User: The target is a LysR family transcriptional regulator from Streptococcus.

Target sequence: MFTNIINLIYFIKIVICNYNLTKATARCHNSQPALSNYIKTIEFEEDITLFFRKKGRLVGLASIGERFYENAKLVISSHEQLTAF

Starting minibinder: SFREAHEELIRLFMKVVIRIHAFSPAIDRGDPAEEGRRLLGSLQKYHNEFFSLADRNPELARLVPDAVAYVRDQGELGIEAAERHIARKAAEEQ

Structure prediction before any mutation:
Amino acid sequence: MFTNIINLIYFIKIVICNYNLTKATARCHNSQPALSNYIKTIEFEEDITLFFRKKGRLVGLASIGERFYENAKLVISSHEQLTAF
Amino acid sequence: SFREAHEELIRLFMKVVIRIHAFSPAIDRGDPAEEGRRLLGSLQKYHNEFFSLADRNPELARLVPDAVAYVRDQGELGIEAAERHIARKAAEEQ
């Protein structure tokens, strides 16, 4: 499955945590490998590059990744409104 | 359920966003008309599915007004740009 809301939240957290997967997953049930595999799966299935990498580590957003990040933020507040109940 | 429809709407939104922003690099690479048609078909599919779901669920659409506006405005511009590219490449290939 391309995207569910939880994984979109984690994508945003990677950027906020300056590409530190340990920090981005600190309060989640899933581990770094699961999040890393999710990102790779999206990139493979959609034939896009979301992140730049050096030696397997995420170091920044690629161009499409920046657009993905900006637009993920547009929708994430609706999830927060629903979960505030 | 409402929660399931909300997640589906977000999923469709992100599918559209990816396809909108895939066209600028495809145009720059000079992708052939056939590749452009596949990308445009995919964009139109998800664009139509997004609005079908939003129209059936107006309360959901009201939770994400900026996303609806984005798909409407940028989706329209993206489709037009893609159509121009495809027509140009098709003429070159003949």

All structures and outcomes here are computed predictions, not measurements.

The first step is P25E, in binder helix 1. What happens?

Expert: P25 has no steady contact with the target, and the substitution comes out behind in the prediction. E25 rests against target I64 and binder H21 gains target S63 and I64, but binder M14 loses target L8. A charge beside the nonpolar I64 may be a poor match. The starting design remains the baseline.

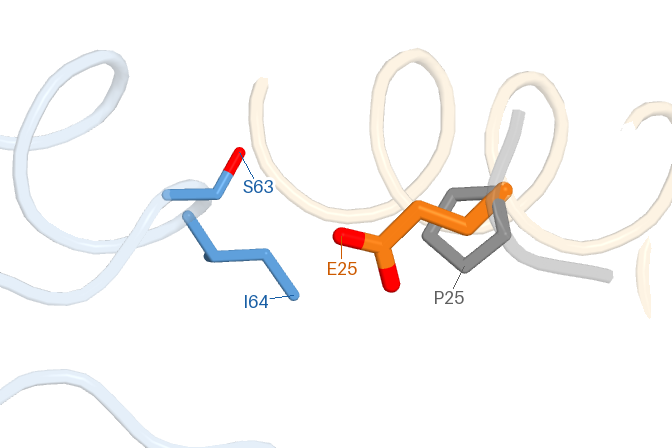
P25E near target S63 and I64, with the old side chain gray, the new one orange and target residues blue. In every panel, a dashed line is a polar contact in that particular model; a bond that most other predictions lack is treated as absent in the text.

User: What about Y70Q, in helix 4?

Expert: Y70 lies against target N71. Replacing it is predicted to be harmless, though no improvement, so the baseline stays. Q70 hydrogen-bonds to N71, which may offset the lost ring packing.

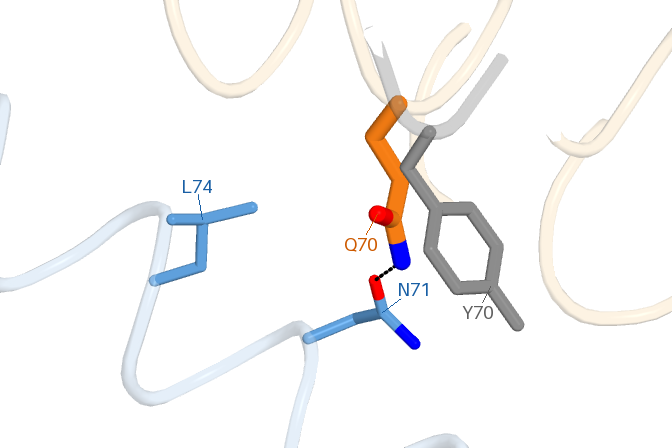
Y70Q beside target N71 and L74.

User: And M14I, in helix 1?

Expert: M14 nestles among target L8, F68, N71 and A72. The variant is a far poorer predicted binder and cannot be placed reliably. A flexible methionine probably fits this largely nonpolar patch in a way the shorter, branched isoleucine cannot.

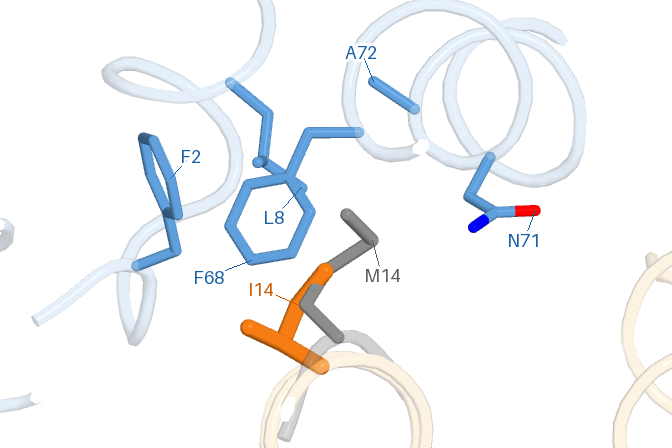
M14I among target L8, F68, N71 and A72.

User: How does H6N fare, in the same helix?

Expert: H6 hydrogen-bonds to target S78 and lies against S78, H79 and L82. Asparagine is computed to be strongly unfavorable, leaving the binding geometry uncertain. It can form hydrogen bonds too, but may lack the ring's reach and packing surface.

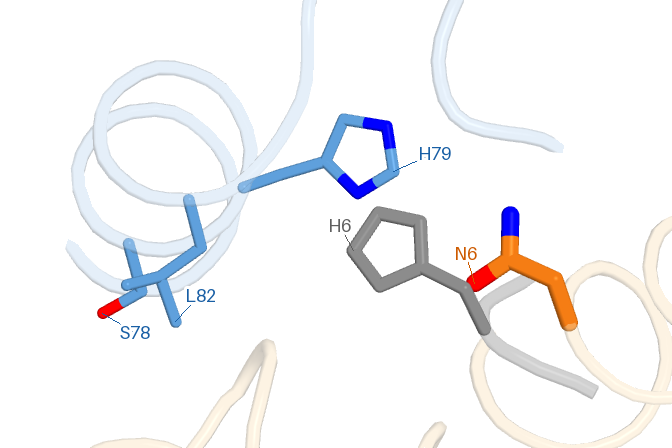
H6N with target S78, H79 and L82.

User: What does H6F do?

Expert: This replaces the same histidine, facing target S78, H79 and L82. It is far inferior by the score, with no dependable placement. Phenylalanine offers a ring but no side-chain hydrogen bond, so the two substitutions together suggest that the site needs both histidine's shape and its polarity.

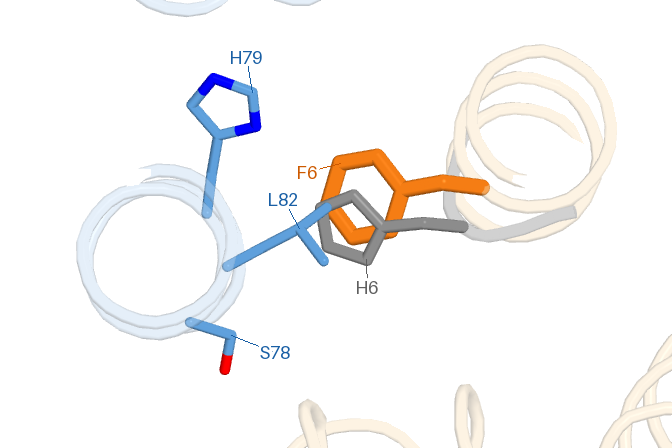
H6F with target S78, H79 and L82.

User: What about D66S, in helix 4?

Expert: D66 touches target L74. Serine comes out level in the prediction and is not kept. It still meets L74, suggesting that the charge is dispensable. Binder F2 loses target L82 and binder H6 loses target S78 without evident cost, so that hydrogen bond alone may not explain the need for histidine.

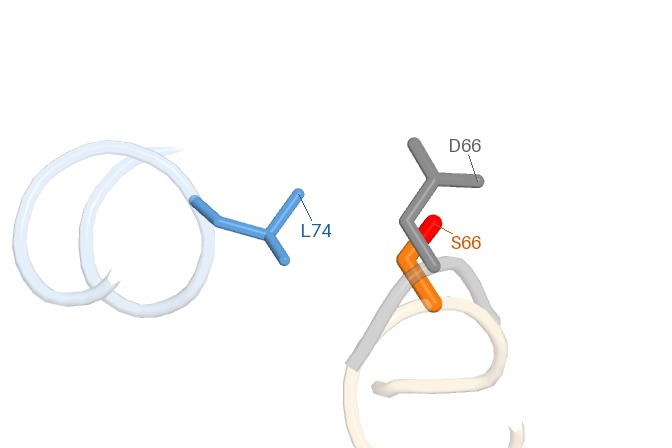
D66S next to target L74.

User: And D66I?

Expert: Again the aspartate against target L74 is replaced. This is predicted to be very harmful, and no trustworthy complex emerges. The contacts do not explain why, since isoleucine ought to suit a leucine neighbor; perhaps its branched bulk fits poorly where small polar residues sit comfortably.

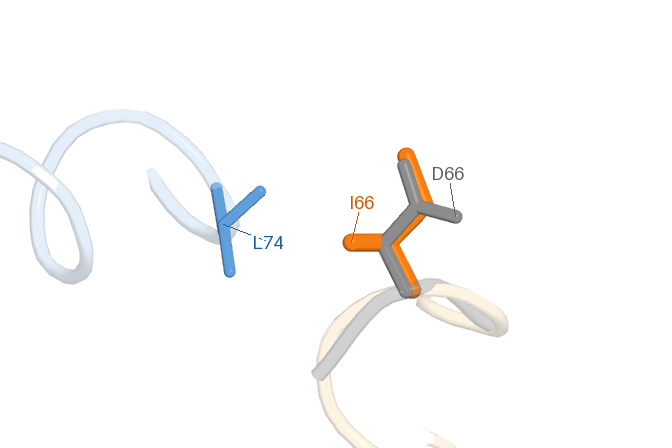
D66I near target L74, with the variant laid onto the earlier design's pose.

User: What comes of R11L, in helix 1?

Expert: R11 only grazes target T3. The substitution is computed to be neutral, so arginine stays. L11 meets target N4, and binder E7 and K15 reach target H79 and M1 respectively, but K15 loses its salt bridge to target E46. The gains and the loss may cancel.

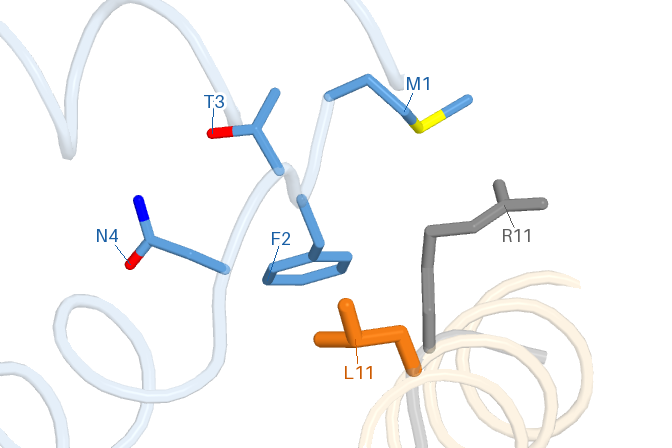
R11L near target M1, F2, T3 and N4.

User: How about V17I together with G78A?

Expert: V17, in helix 1, touches target N71, while G78, in helix 4, has no lasting target contact. The pair comes out ahead in the prediction and becomes the baseline. I17 reaches target F68 as well as N71, and binder E7 gains a hydrogen bond to the backbone of target N4, although binder M14 loses target N71 and A72. A78 stays off the target. Isoleucine may fill space better and alanine may steady its helix, but neither can be credited alone.

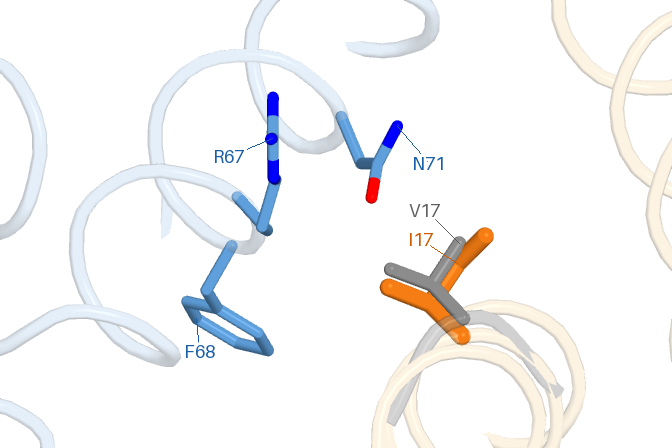
V17I beside target R67, F68 and N71.

User: What happens with H21N plus A67L?

Expert: In this baseline, H21 in helix 1 leans on target R67 and hydrogen-bonds to target N71, and A67 in helix 4 touches target L74. The pair is computed to be highly unfavorable, with no reliable binding arrangement. Lost histidine contacts, crowding by leucine, or both could be responsible.

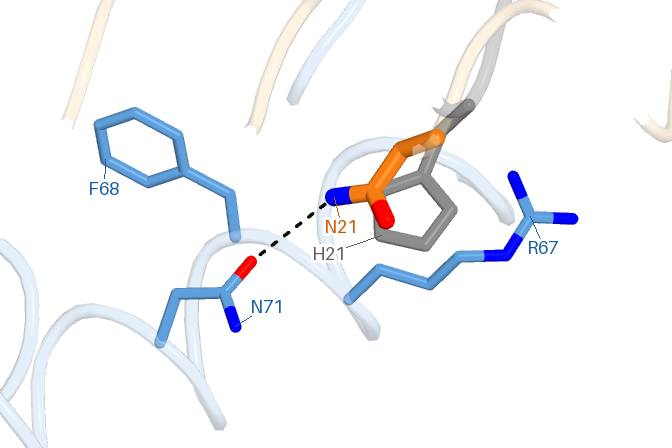
H21N near target R67, F68 and N71.

User: And P25E plus A67L?

Expert: P25 still lacks a steady partner, while A67 sits against target L74. This variant falls far behind in the prediction, and its position on the target is unresolved. P25E alone costs less on the starting design, which hints that leucine is too large at 67, but no step isolates A67L.

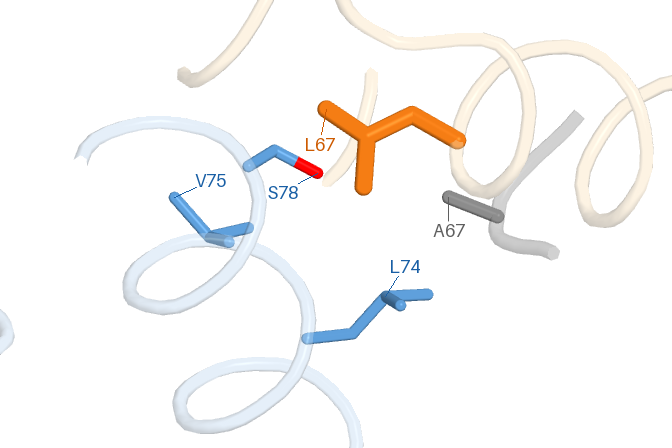
A67L near target L74, V75 and S78.

User: What does I17F do?

Expert: I17 fits against target F68 and N71. Phenylalanine makes a much poorer predicted binder, without a credible docked structure. The rigid ring probably needs more room than this spot offers.

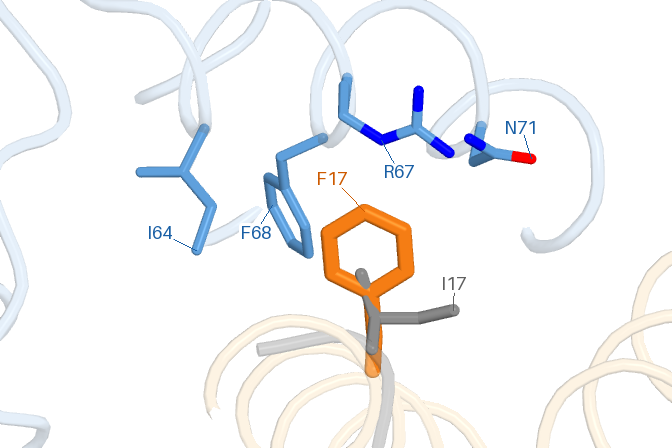
I17F among target I64, R67, F68 and N71.

User: How does H21N fare by itself?

Expert: It removes the ring that contacts target R67 and hydrogen-bonds to target N71. By the score it is far inferior, and the binder has no settled placement. H21N is thus damaging even without A67L, possibly because asparagine is too short to serve both partners.

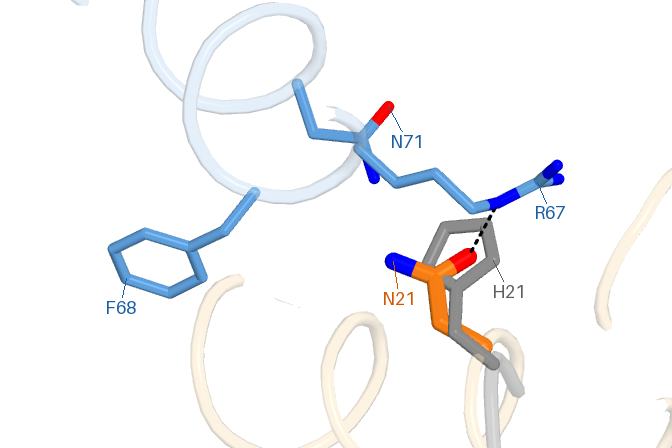
H21N beside target R67, F68 and N71.

User: What about I17A?

Expert: This trims the side chain lying against target F68 and N71, and is predicted to be very harmful. A17 keeps N71 but loses F68, and binder E7 loses its hydrogen bond to the backbone of target N4. Together with I17F, this suggests a narrow size range, with alanine leaving a gap and phenylalanine overfilling it.

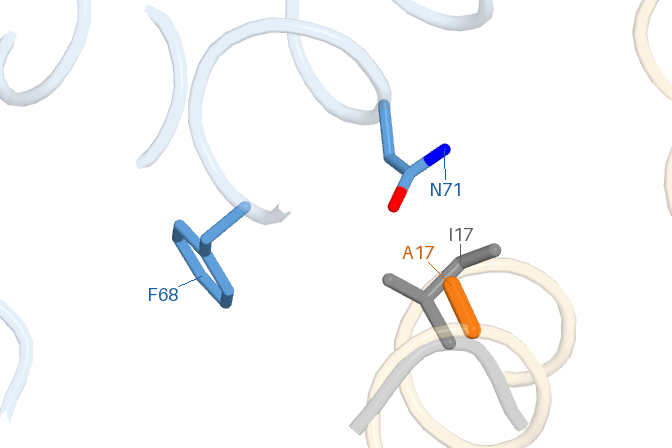
I17A with target F68 and N71.

User: And A22V, in helix 1?

Expert: A22 makes no consistent target contact. Valine is predicted to be helpful and joins the baseline. It just brushes target I48 and I64, while binder A67 loses target L74. It may extend the nonpolar interface, though such light contact is a thin explanation.

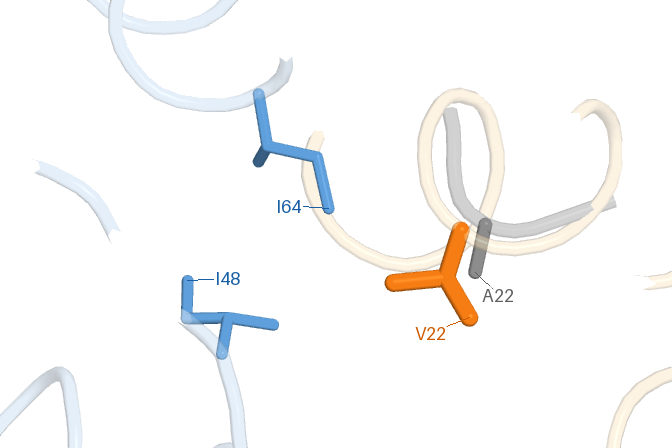
A22V near target I48 and I64.

User: What comes of F2Y with R11L?

Expert: In helix 1, binder F2 rests on target L82, and R11 skims target N4. The combination comes out far behind in the prediction. Y2 has no stable contact, L11 spreads over target F2, T3, N4 and I5, and binder E7 loses target T3 and its bond to the N4 backbone. R11L is neutral on the starting design, which casts suspicion on the tyrosine, but leucine might also disturb E7 in this baseline.

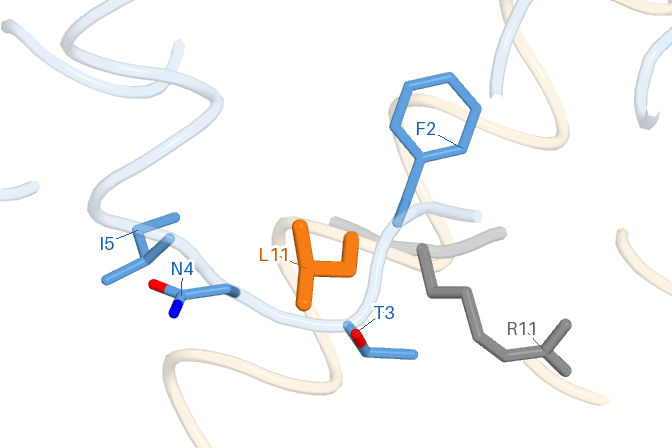
R11L beside target F2, T3, N4 and I5.

User: How about E7D, also in helix 1?

Expert: E7 lies against target T3 and N4 and hydrogen-bonds to N4, including its backbone. Aspartate is superior by the score and is carried forward. D7 makes the same contacts, while binder H6 and L63 lose packing against target S78 and L82 respectively, so the contacts do not explain the gain. A shorter side chain may give up less freedom in forming the same bonds.

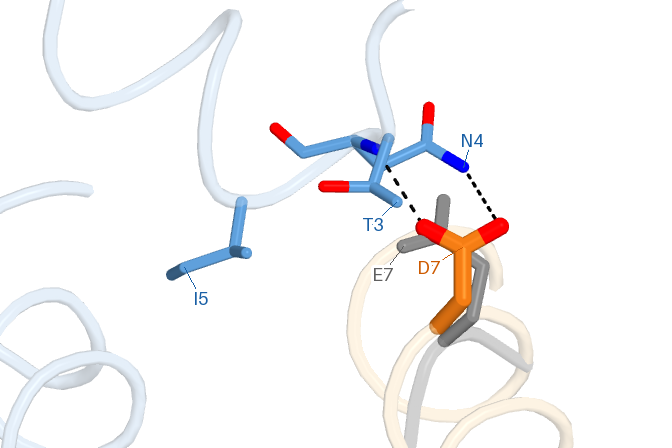
E7D with target T3, N4 and I5.

User: What does H21F do?

Expert: H21 still spans target R67 and N71. Phenylalanine is computed to be strongly unfavorable, yielding no convincing complex. Its side chain cannot hydrogen-bond to N71, and since asparagine also fares badly, a compact polar ring seems to matter here.

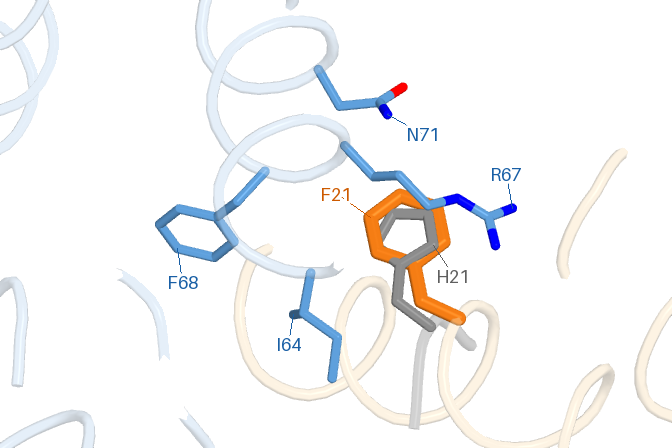
H21F among target I64, R67, F68 and N71.

User: And F2V?

Expert: Binder F2 sits against target L82. The substitution is predicted to be harmless but brings no gain, so the baseline stands. V2 scarcely reaches L82, suggesting that this packing is dispensable and that its loss alone is unlikely to explain the result of F2Y with R11L.

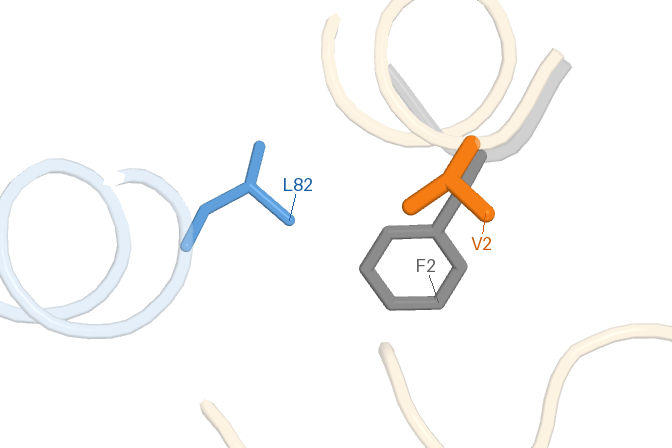
F2V next to target L82.

User: Which design is best overall?

Expert: The one carrying E7D, V17I, A22V and G78A. It is a far better predicted binder than the start, with a confidently modelled interface.

Final sequence: SFREAHDELIRLFMKVIIRIHVFSPAIDRGDPAEEGRRLLGSLQKYHNEFFSLADRNPELARLVPDAVAYVRDQGELAIEAAERHIARKAAEEQ

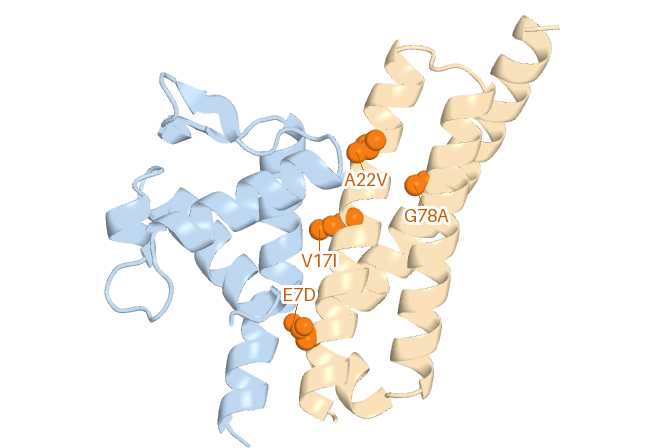
The final complex, with the target pale blue, the binder pale orange and side chains that differ from the start as orange spheres.

User: What does this target want from a binder?

Expert: The predictions favor a helix with a closely fitted nonpolar face. Binder I10, F13, M14, I17 and I18 cover target I5, L8, I48, F68, N71 and V75. Flexible methionine is preferred at 14 and medium-sized isoleucine, adopted alongside A78, suits 17, with valine at 22 on the rim. Positions 10, 13 and 18 are untested.

Around that face, they favor specific polar groups on the binder: aspartate at 7 for target N4, histidine at 6 for target S78, and histidine at 21 for target R67 and N71. Binder K15 and R19 form salt bridges with target E46, though neither is varied. Binder positions 2, 11, 66 and 70 are more forgiving, individually accepting valine, leucine, serine and glutamine respectively.

The predictions argue against replacing either histidine with asparagine or phenylalanine, and against isoleucine at 14 or 66, alanine or phenylalanine at 17, and glutamate at 25. They also disfavor both pairs containing A67L, and F2Y combined with R11L.